# Mutating a minibinder against a ChsH2 OB-fold protein

The target is a ChsH2 C-terminal OB-fold domain-containing protein from Actinomycetes.

Target sequence: MSTAADHADQILDDWLLDPSLAPAAGDEVLAPLYDAAQRGEVMLPFCAACAKPLELEQDICDGCGGGDRSWRAVAPHGTVHAATLMHRREPGLVHARGPYPIVDVELDSGHRLVMTTARPTDTAPRIGTAVHIAFRRLGDVVIPAIDTLEEDA

Starting binder: GYYFKKVIKDGDIIDVVFEDDDGEIQIAEFQKDPRNQEFAKLILKYPFGMINDEEVIEMILDYFKQ

Modelled complex:
């Protein structure tokens, strides 16, 4: 029983970004996302009227025109939709010693999230790769990140 | 800031090359895939604001269509 609790309790500090880049505390628009991330959940917005998945900052449903959002926890699984490997360092902002991935993930729910990996890596996953959503602490906020399945093997 | 230098195409990999103020070369490496077009536009413009010239962005994106 302790193994599952150990994994759920370990939110690693961010390995890549300076804490000054953390989202502002009290971000009312994305509060459900960040509050749920503290609990290890991926909570994302849907149109309250037609249930279409919405982008994080989308106010109006592009399917039905509705203006109300319903936040729901979604399965923490997705597929790499797009990816880049950045060989760019920004002194004081990016702390990687080598290249780092930026990954656009399409979750099984239909949402898209742009993230990096939970653990340090110098490779980008290939488009089409299945991924799991994990979490990292950046400043005072927990943010989603991808778990690189290759290292689990 | 960063300054666009060139694109290097090597098989299925597209490298977009930048130079910073210190003369250091920086690279964004993409798989050549149409799904990366939209993502490349986002990455090249937004995270660090490095390329504001739409004509340069569109020229870079053309490499993803080949």
């Amino acid at each position: 029983m302790s193994t599952a609790a150990d994994h759920a309790d370990q939110i690693l500090d961010d390995w890549l970004l300076d804490p000054s880049l953390a989202p502002a505390a009290g971000d009312e628009v994305l509060a459900p996302l960040y509050d749920a991330a503290q609990r290890g959940e991926v909570m994302l917005p849907f149109c309250a009227a037609c249930a279409k998945p919405l982008e994080l900052e989308q106010d109006i449903c592009d399917g039905c025109g509705g203006g109300d959002r319903s936040w729901r926890a979604v399965a923490p699984h997705g597929t790499v939709h797009a990816a880049t490997l950045m060989h760019r360092r920004e002194p004081g902002l990016v702390h990687a010693r080598g290249p780092y991935p930026i990954v656009d993930v399409e979750l099984d729910s239909g949402h898209r999230l742009v993230m990096t990996t939970a653990r340090p890596t110098d490779t980008a996953p290939r488009i089409g790769t299945a991924v799991h959503i994990a979490f990292r602490r950046l400043g005072d906020v927990v943010i989603p990140a991808i778990d690189t399945l290759e290292e689990d093997a | 800031g960063y300054y666009f230098k060139k694109v290097i195409k090597d098989g299925d990999i597209i490298d977009v090359v930048f130079e910073d103020d210190d003369g250091e070369i920086q690279i964004a490496e993409f798989q050549k895939d149409p799904r990366n077009q939209e993502f490349a536009k986002l990455i090249l413009k937004y995270p660090f604001g490095m390329i504001n010239d739409e004509e340069v962005i569109e020229m870079i994106l053309d490499y993803f269509k080949q």

Every structure and every change in binding described here is a computed prediction, not a measurement.

## Design 1: R35D+F39E

The starting binder has no reliable placement on the target, so its contacts are unknown. Here its helix residues Arg35 and Phe39 both turn acidic. The result is a predicted loss. This design cannot be placed either, leaving no contacts to explain why.

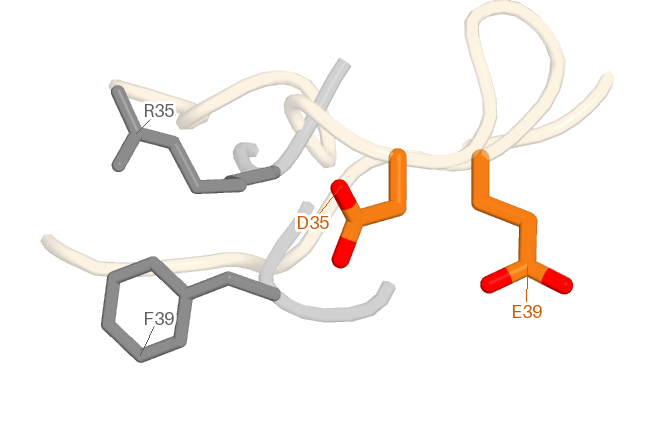
R35D+F39E with the old binder overlaid on the new pose; close-ups show old side chains in gray, new ones in orange and any target residues in blue. Each close-up shows one of several predicted models, with close polar atoms joined by dashes; some don't hold up in repeat predictions, and the text doesn't count them.

## Design 2: D33Y

Back on the starting binder, the loop residue Asp33 trades its charge for an aromatic ring. This is predicted to weaken binding, and the placement remains uncertain.

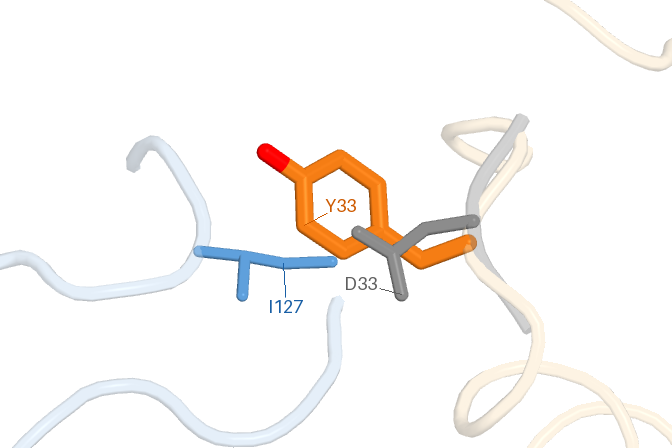
D33Y beside target Ile127.

## Design 3: R35M+P47D

In the binder's helix, Arg35 becomes a neutral methionine and Pro47 an aspartate. Together they give a predicted loss, with no dependable interface to interpret.

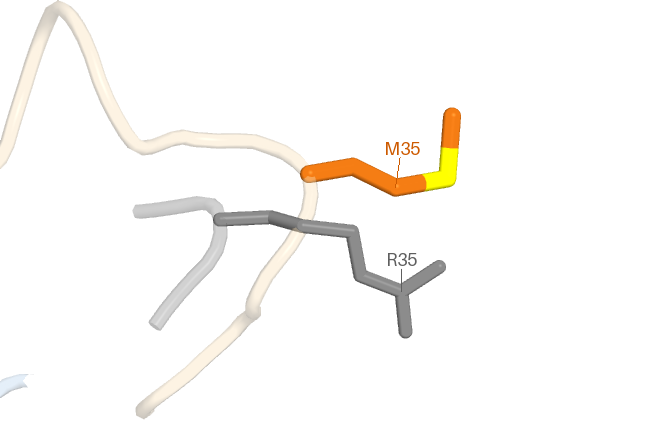
R35M, with the old binder overlaid on the new pose.

## Design 4: Y2E+F30L

The binder gives up two aromatic rings, Tyr2 in its first strand and Phe30 in its third. Binding is predicted to weaken, and how the proteins meet is still unresolved.

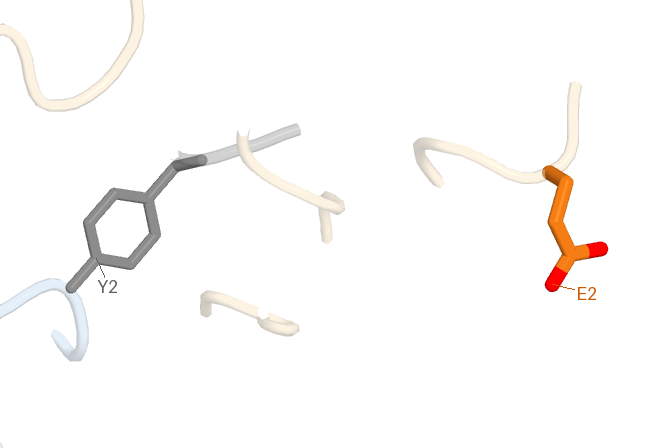
Y2E, with the old binder superimposed on the new pose.

## Design 5: N36W+I43L

Binder Asn36 grows into a tryptophan, while Ile43, two helical turns along, becomes its isomer leucine. The pair brings a predicted loss. The design finds no clear position on the target, and neither mutation can be singled out.

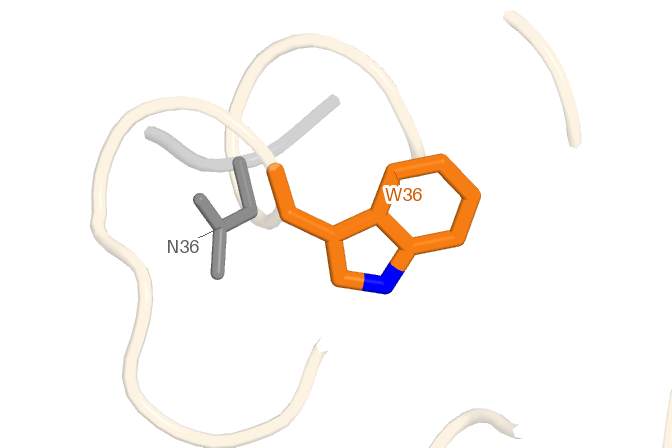
N36W, with the old binder laid over the new pose.

## Design 6: Q26N

Gln26, in the binder's third strand, keeps its amide but shortens by one methylene group. The mutation is predicted to strengthen binding, and this design becomes the baseline.

The binder now has a credible placement, with Asn26 resting against target Arg88. The shorter side chain may fit better there, though without a trustworthy earlier structure that is only a guess.

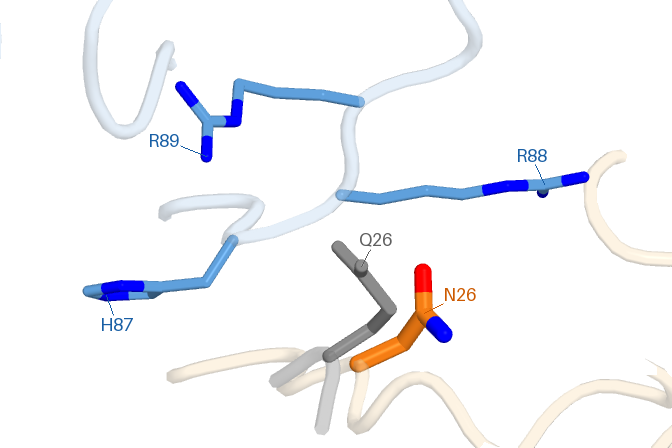
Q26N with target His87, Arg88 and Arg89.

## Design 7: Y46R+P47E

Tyr46 and Pro47 are neighbors in the binder's helix, and neither touches the target consistently. Replacing them with arginine and glutamate produces a large predicted gain. Both mutations join Q26N in the baseline.

Binder Glu47 lies against target Arg88, forms a salt bridge with it and hydrogen-bonds to it through its own backbone. Arg46 finds no lasting partner. Elsewhere, binder Tyr2 gains a hydrogen bond to target Glu90, while binder Ala28 leaves target Met86. Binder Gln31 loses its hydrogen bond to the target's Pro125 backbone and its packing against target Arg126.

Pairing an acid with the target's positive Arg88 is a plausible source of the gain, but the mutations arrive together, so neither can claim it alone.

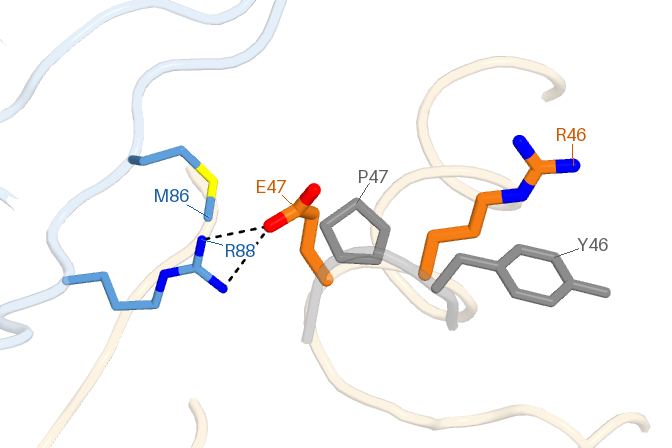
Y46R+P47E with target Met86 and Arg88.

## Design 8: Q31I+R35L

Gln31, in the binder's third strand, only grazes target Arg126 and Ile127, while binder Arg35 leans on that same isoleucine. Making both binder residues hydrophobic is predicted to weaken binding sharply.

The binder no longer has a well-defined position on the target. Disturbing the Arg35 contact may contribute, but the two effects cannot be separated.

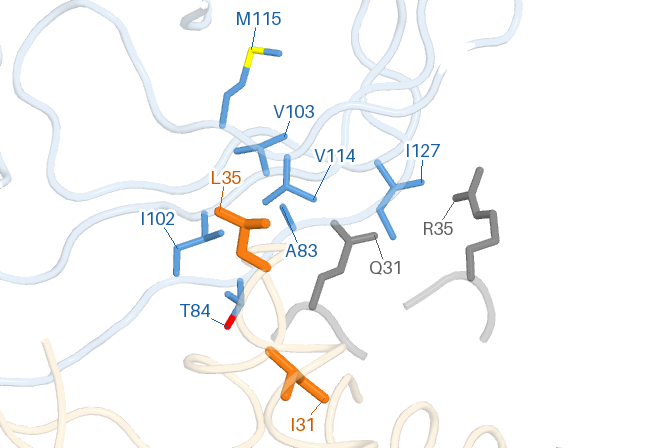
Q31I+R35L overlaid on the baseline's pose, with target residues including Thr84, Ile102, Val114 and Ile127.

## Design 9: E29Y

Glu29, in the binder's third strand, makes backbone hydrogen bonds with target Thr84 and Leu85. It also packs against Leu85, and its side chain hydrogen-bonds to target His87. Tyrosine here gives a predicted loss.

The backbone bonds and Leu85 packing survive, but the His87 bond goes, as does binder Ile27's packing on that histidine. New contacts elsewhere, including a salt bridge from binder Asp12 to target Arg126, do not compensate. The carboxylate probably suits His87 better than a bulky ring does.

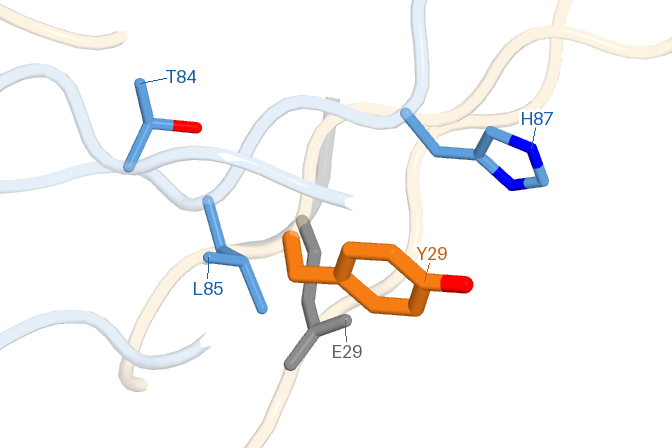
E29Y with target Thr84, Leu85 and His87.

## Design 10: R35E

This mutation reverses the charge of binder Arg35, which rests on target Ile127. A large predicted loss follows.

Glu35 leaves Ile127 and merely brushes target His81 and Ala82, and binder Glu29 loses its bond to target His87. Arginine's long chain can serve as a packing surface, which the shorter glutamate may fail to supply. Charge could matter too.

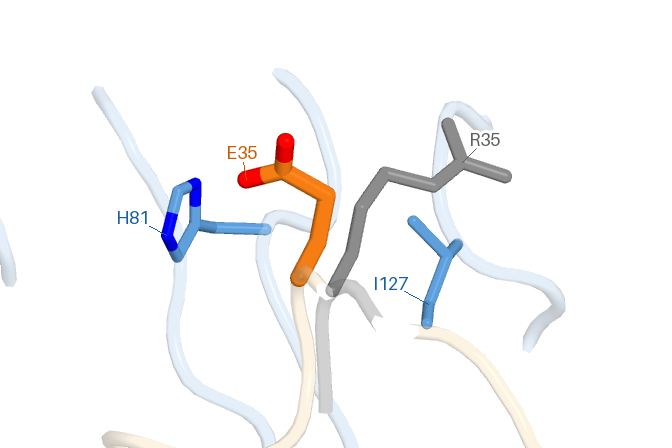
R35E with target His81 and Ile127.

## Design 11: I25L

Ile25, in the binder's third strand, makes only glancing contact with target His87. With leucine, predicted binding is essentially unchanged, and the baseline keeps isoleucine. The new side chain is just as peripheral, which likely explains why its branching matters little.

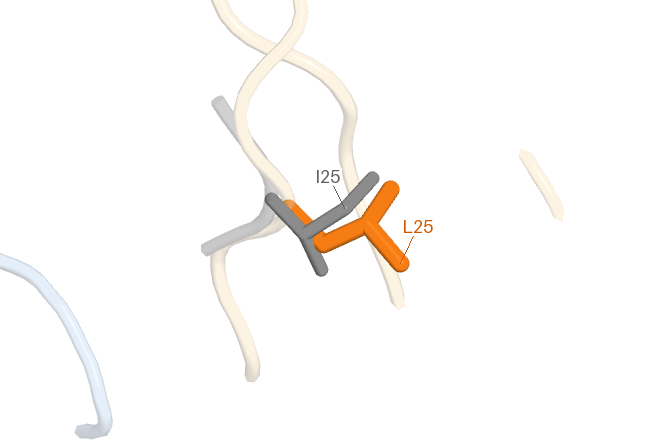
A close view of I25L.

## Design 12: Q31Y

Binder Gln31, at the fringe of target Arg126 and Ile127, becomes tyrosine. There is no clear predicted gain or loss, and the mutation is not carried forward.

Tyr31 packs against target Arg126 and hydrogen-bonds to the backbone of target Ala124. These additions may only repay the cost of immobilizing the side chain and stripping away water.

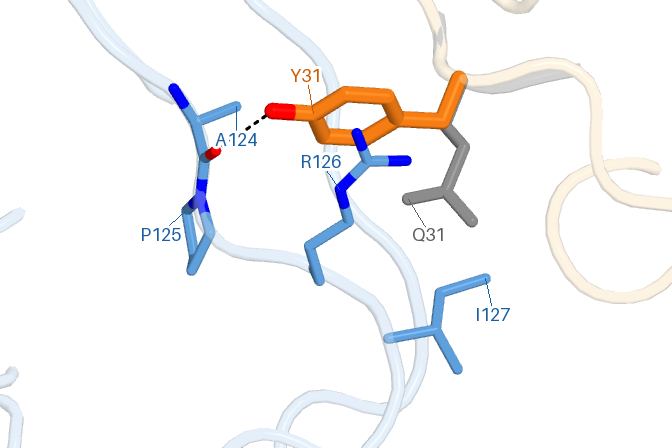
Q31Y with target Ala124, Pro125, Arg126 and Ile127.

## Design 13: E29M

Methionine, flexible and uncharged, replaces binder Glu29, which contacts target Thr84, Leu85 and His87. The swap is predicted to weaken binding.

Met29 retains the backbone bonds and Leu85 packing, losing only the hydrogen bond to His87. Tyrosine drops the same bond, which supports the inference that this polar contact is what favors glutamate.

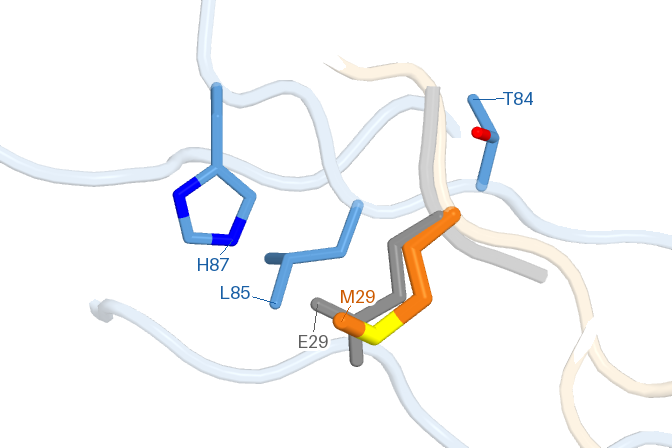
E29M with target Thr84, Leu85 and His87.

## Design 14: R35W

Binder Arg35, lying against target Ile127, gives way to the broad ring system of tryptophan. The predicted loss is large.

Trp35 makes no consistent target contact. Its binder neighbor Asn36 also loses both a hydrogen bond to the target's Ala83 backbone and its packing on Ile127, although binder Glu47 picks up target Ile102. A rigid ring apparently cannot settle where arginine's slender chain does.

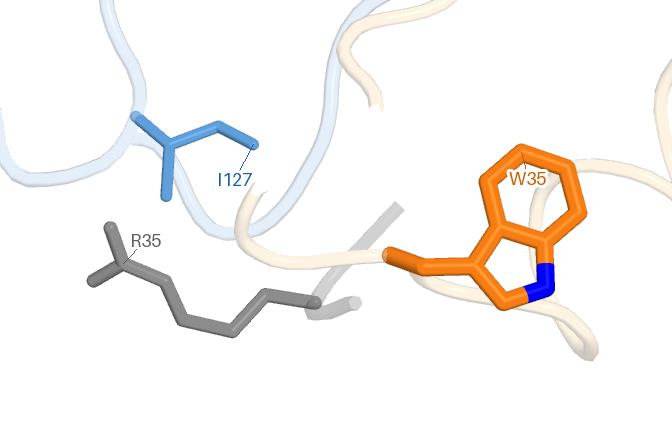
R35W with target Ile127.

## Design 15: D33F+I43L

Asp33 in the binder's loop touches target Ile127, and Ile43 in its helix sits on target Thr84 and Ile102. Changing them to phenylalanine and leucine is predicted to weaken binding greatly.

Both positions keep their partners, so their own contacts do not explain the result. Binder Asn36 comes away from target Ile127 while binder Gln31 gains bonds to the target backbone, suggesting a local shift that either mutation could cause.

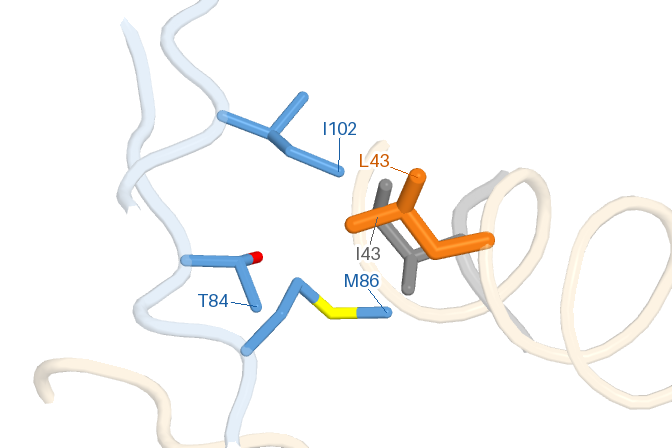
I43L with target Thr84, Met86 and Ile102.

## Design 16: Y2T

Binder Tyr2 packs against target Arg88 and hydrogen-bonds to target Glu90. Shrinking it to threonine leaves predicted binding about level, and the baseline stays as it is.

Thr2 has no persistent target contact, and binder Glu47 loses its packing on Arg88 but keeps the salt bridge. The tyrosine's contacts seem to add little.

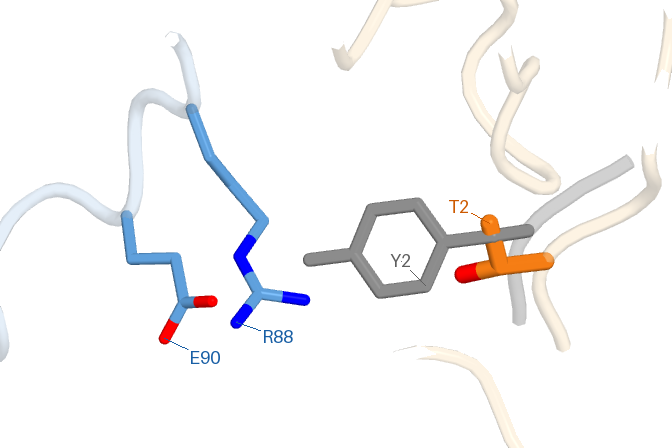
Y2T with target Arg88 and Glu90.

## Design 17: N26H+R35N

Binder Asn26, against target Arg88, becomes histidine, and binder Arg35, against target Ile127, becomes asparagine. The combination comes out as a predicted loss.

His26 still touches Arg88. Asn35 exchanges Ile127 for target His81, packing against it and bonding to its backbone, while binder Glu29 loses its bond to target His87. Losing the Ile127 contact fits the other results at position 35, though N26H may share the blame.

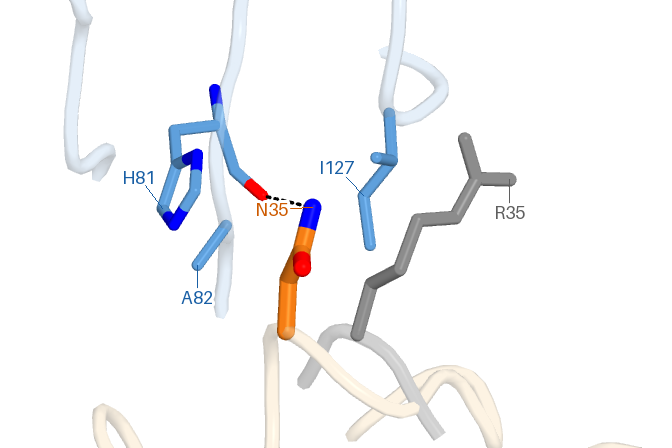
R35N with target His81, Ala82 and Ile127.

## The resulting binder

The best design overall is design 7, carrying Q26N+Y46R+P47E, with a large predicted gain over the start and a confidently modelled interface.

Final binder: GYYFKKVIKDGDIIDVVFEDDDGEINIAEFQKDPRNQEFAKLILKREFGMINDEEVIEMILDYFKQ

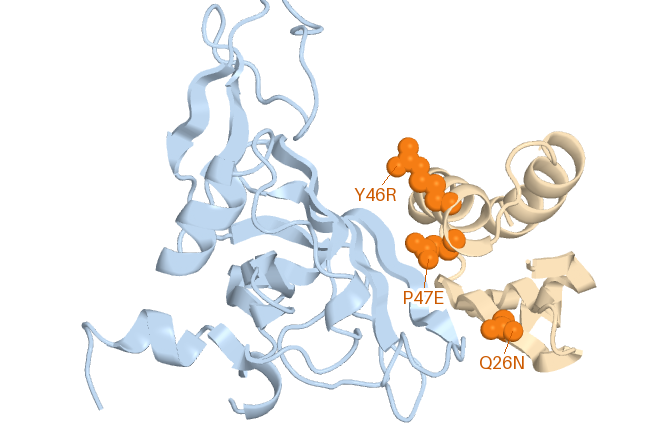
The whole final complex, with the target in pale blue, the binder in pale orange and the side chains of Q26N+Y46R+P47E as orange spheres.

## What this target wants

The predictions favor a binder strand paired with the target's, through backbone hydrogen bonds from binder Ile27 and Glu29 to target His87 and Leu85. Alongside it, the binder's helix supplies hydrophobic packing: Phe39 covers a target patch including Ala82, Thr84, Ile102 and Val114, Ile43 meets target Thr84 and Ile102, and Phe48 meets target Met86 and Arg88. Binder Asn36 adds a hydrogen bond to the target backbone. None of these helix residues is mutated alone, so their preferences are inferred mainly from the structure.

The clearest predicted preferences on the binder are glutamate at 29 to bond with target His87, arginine at 35 to lie along target Ile127, and asparagine over glutamine at 26. Glutamate at 47, facing target Arg88, is favored in combination with arginine at 46.

Binder positions 2, 25 and 31 each tolerate the single mutation tried. The predictions argue against giving up the polar bond at 29, putting an acid or a bulky ring at 35, or assuming that a more hydrophobic side chain near target Ile127 must help.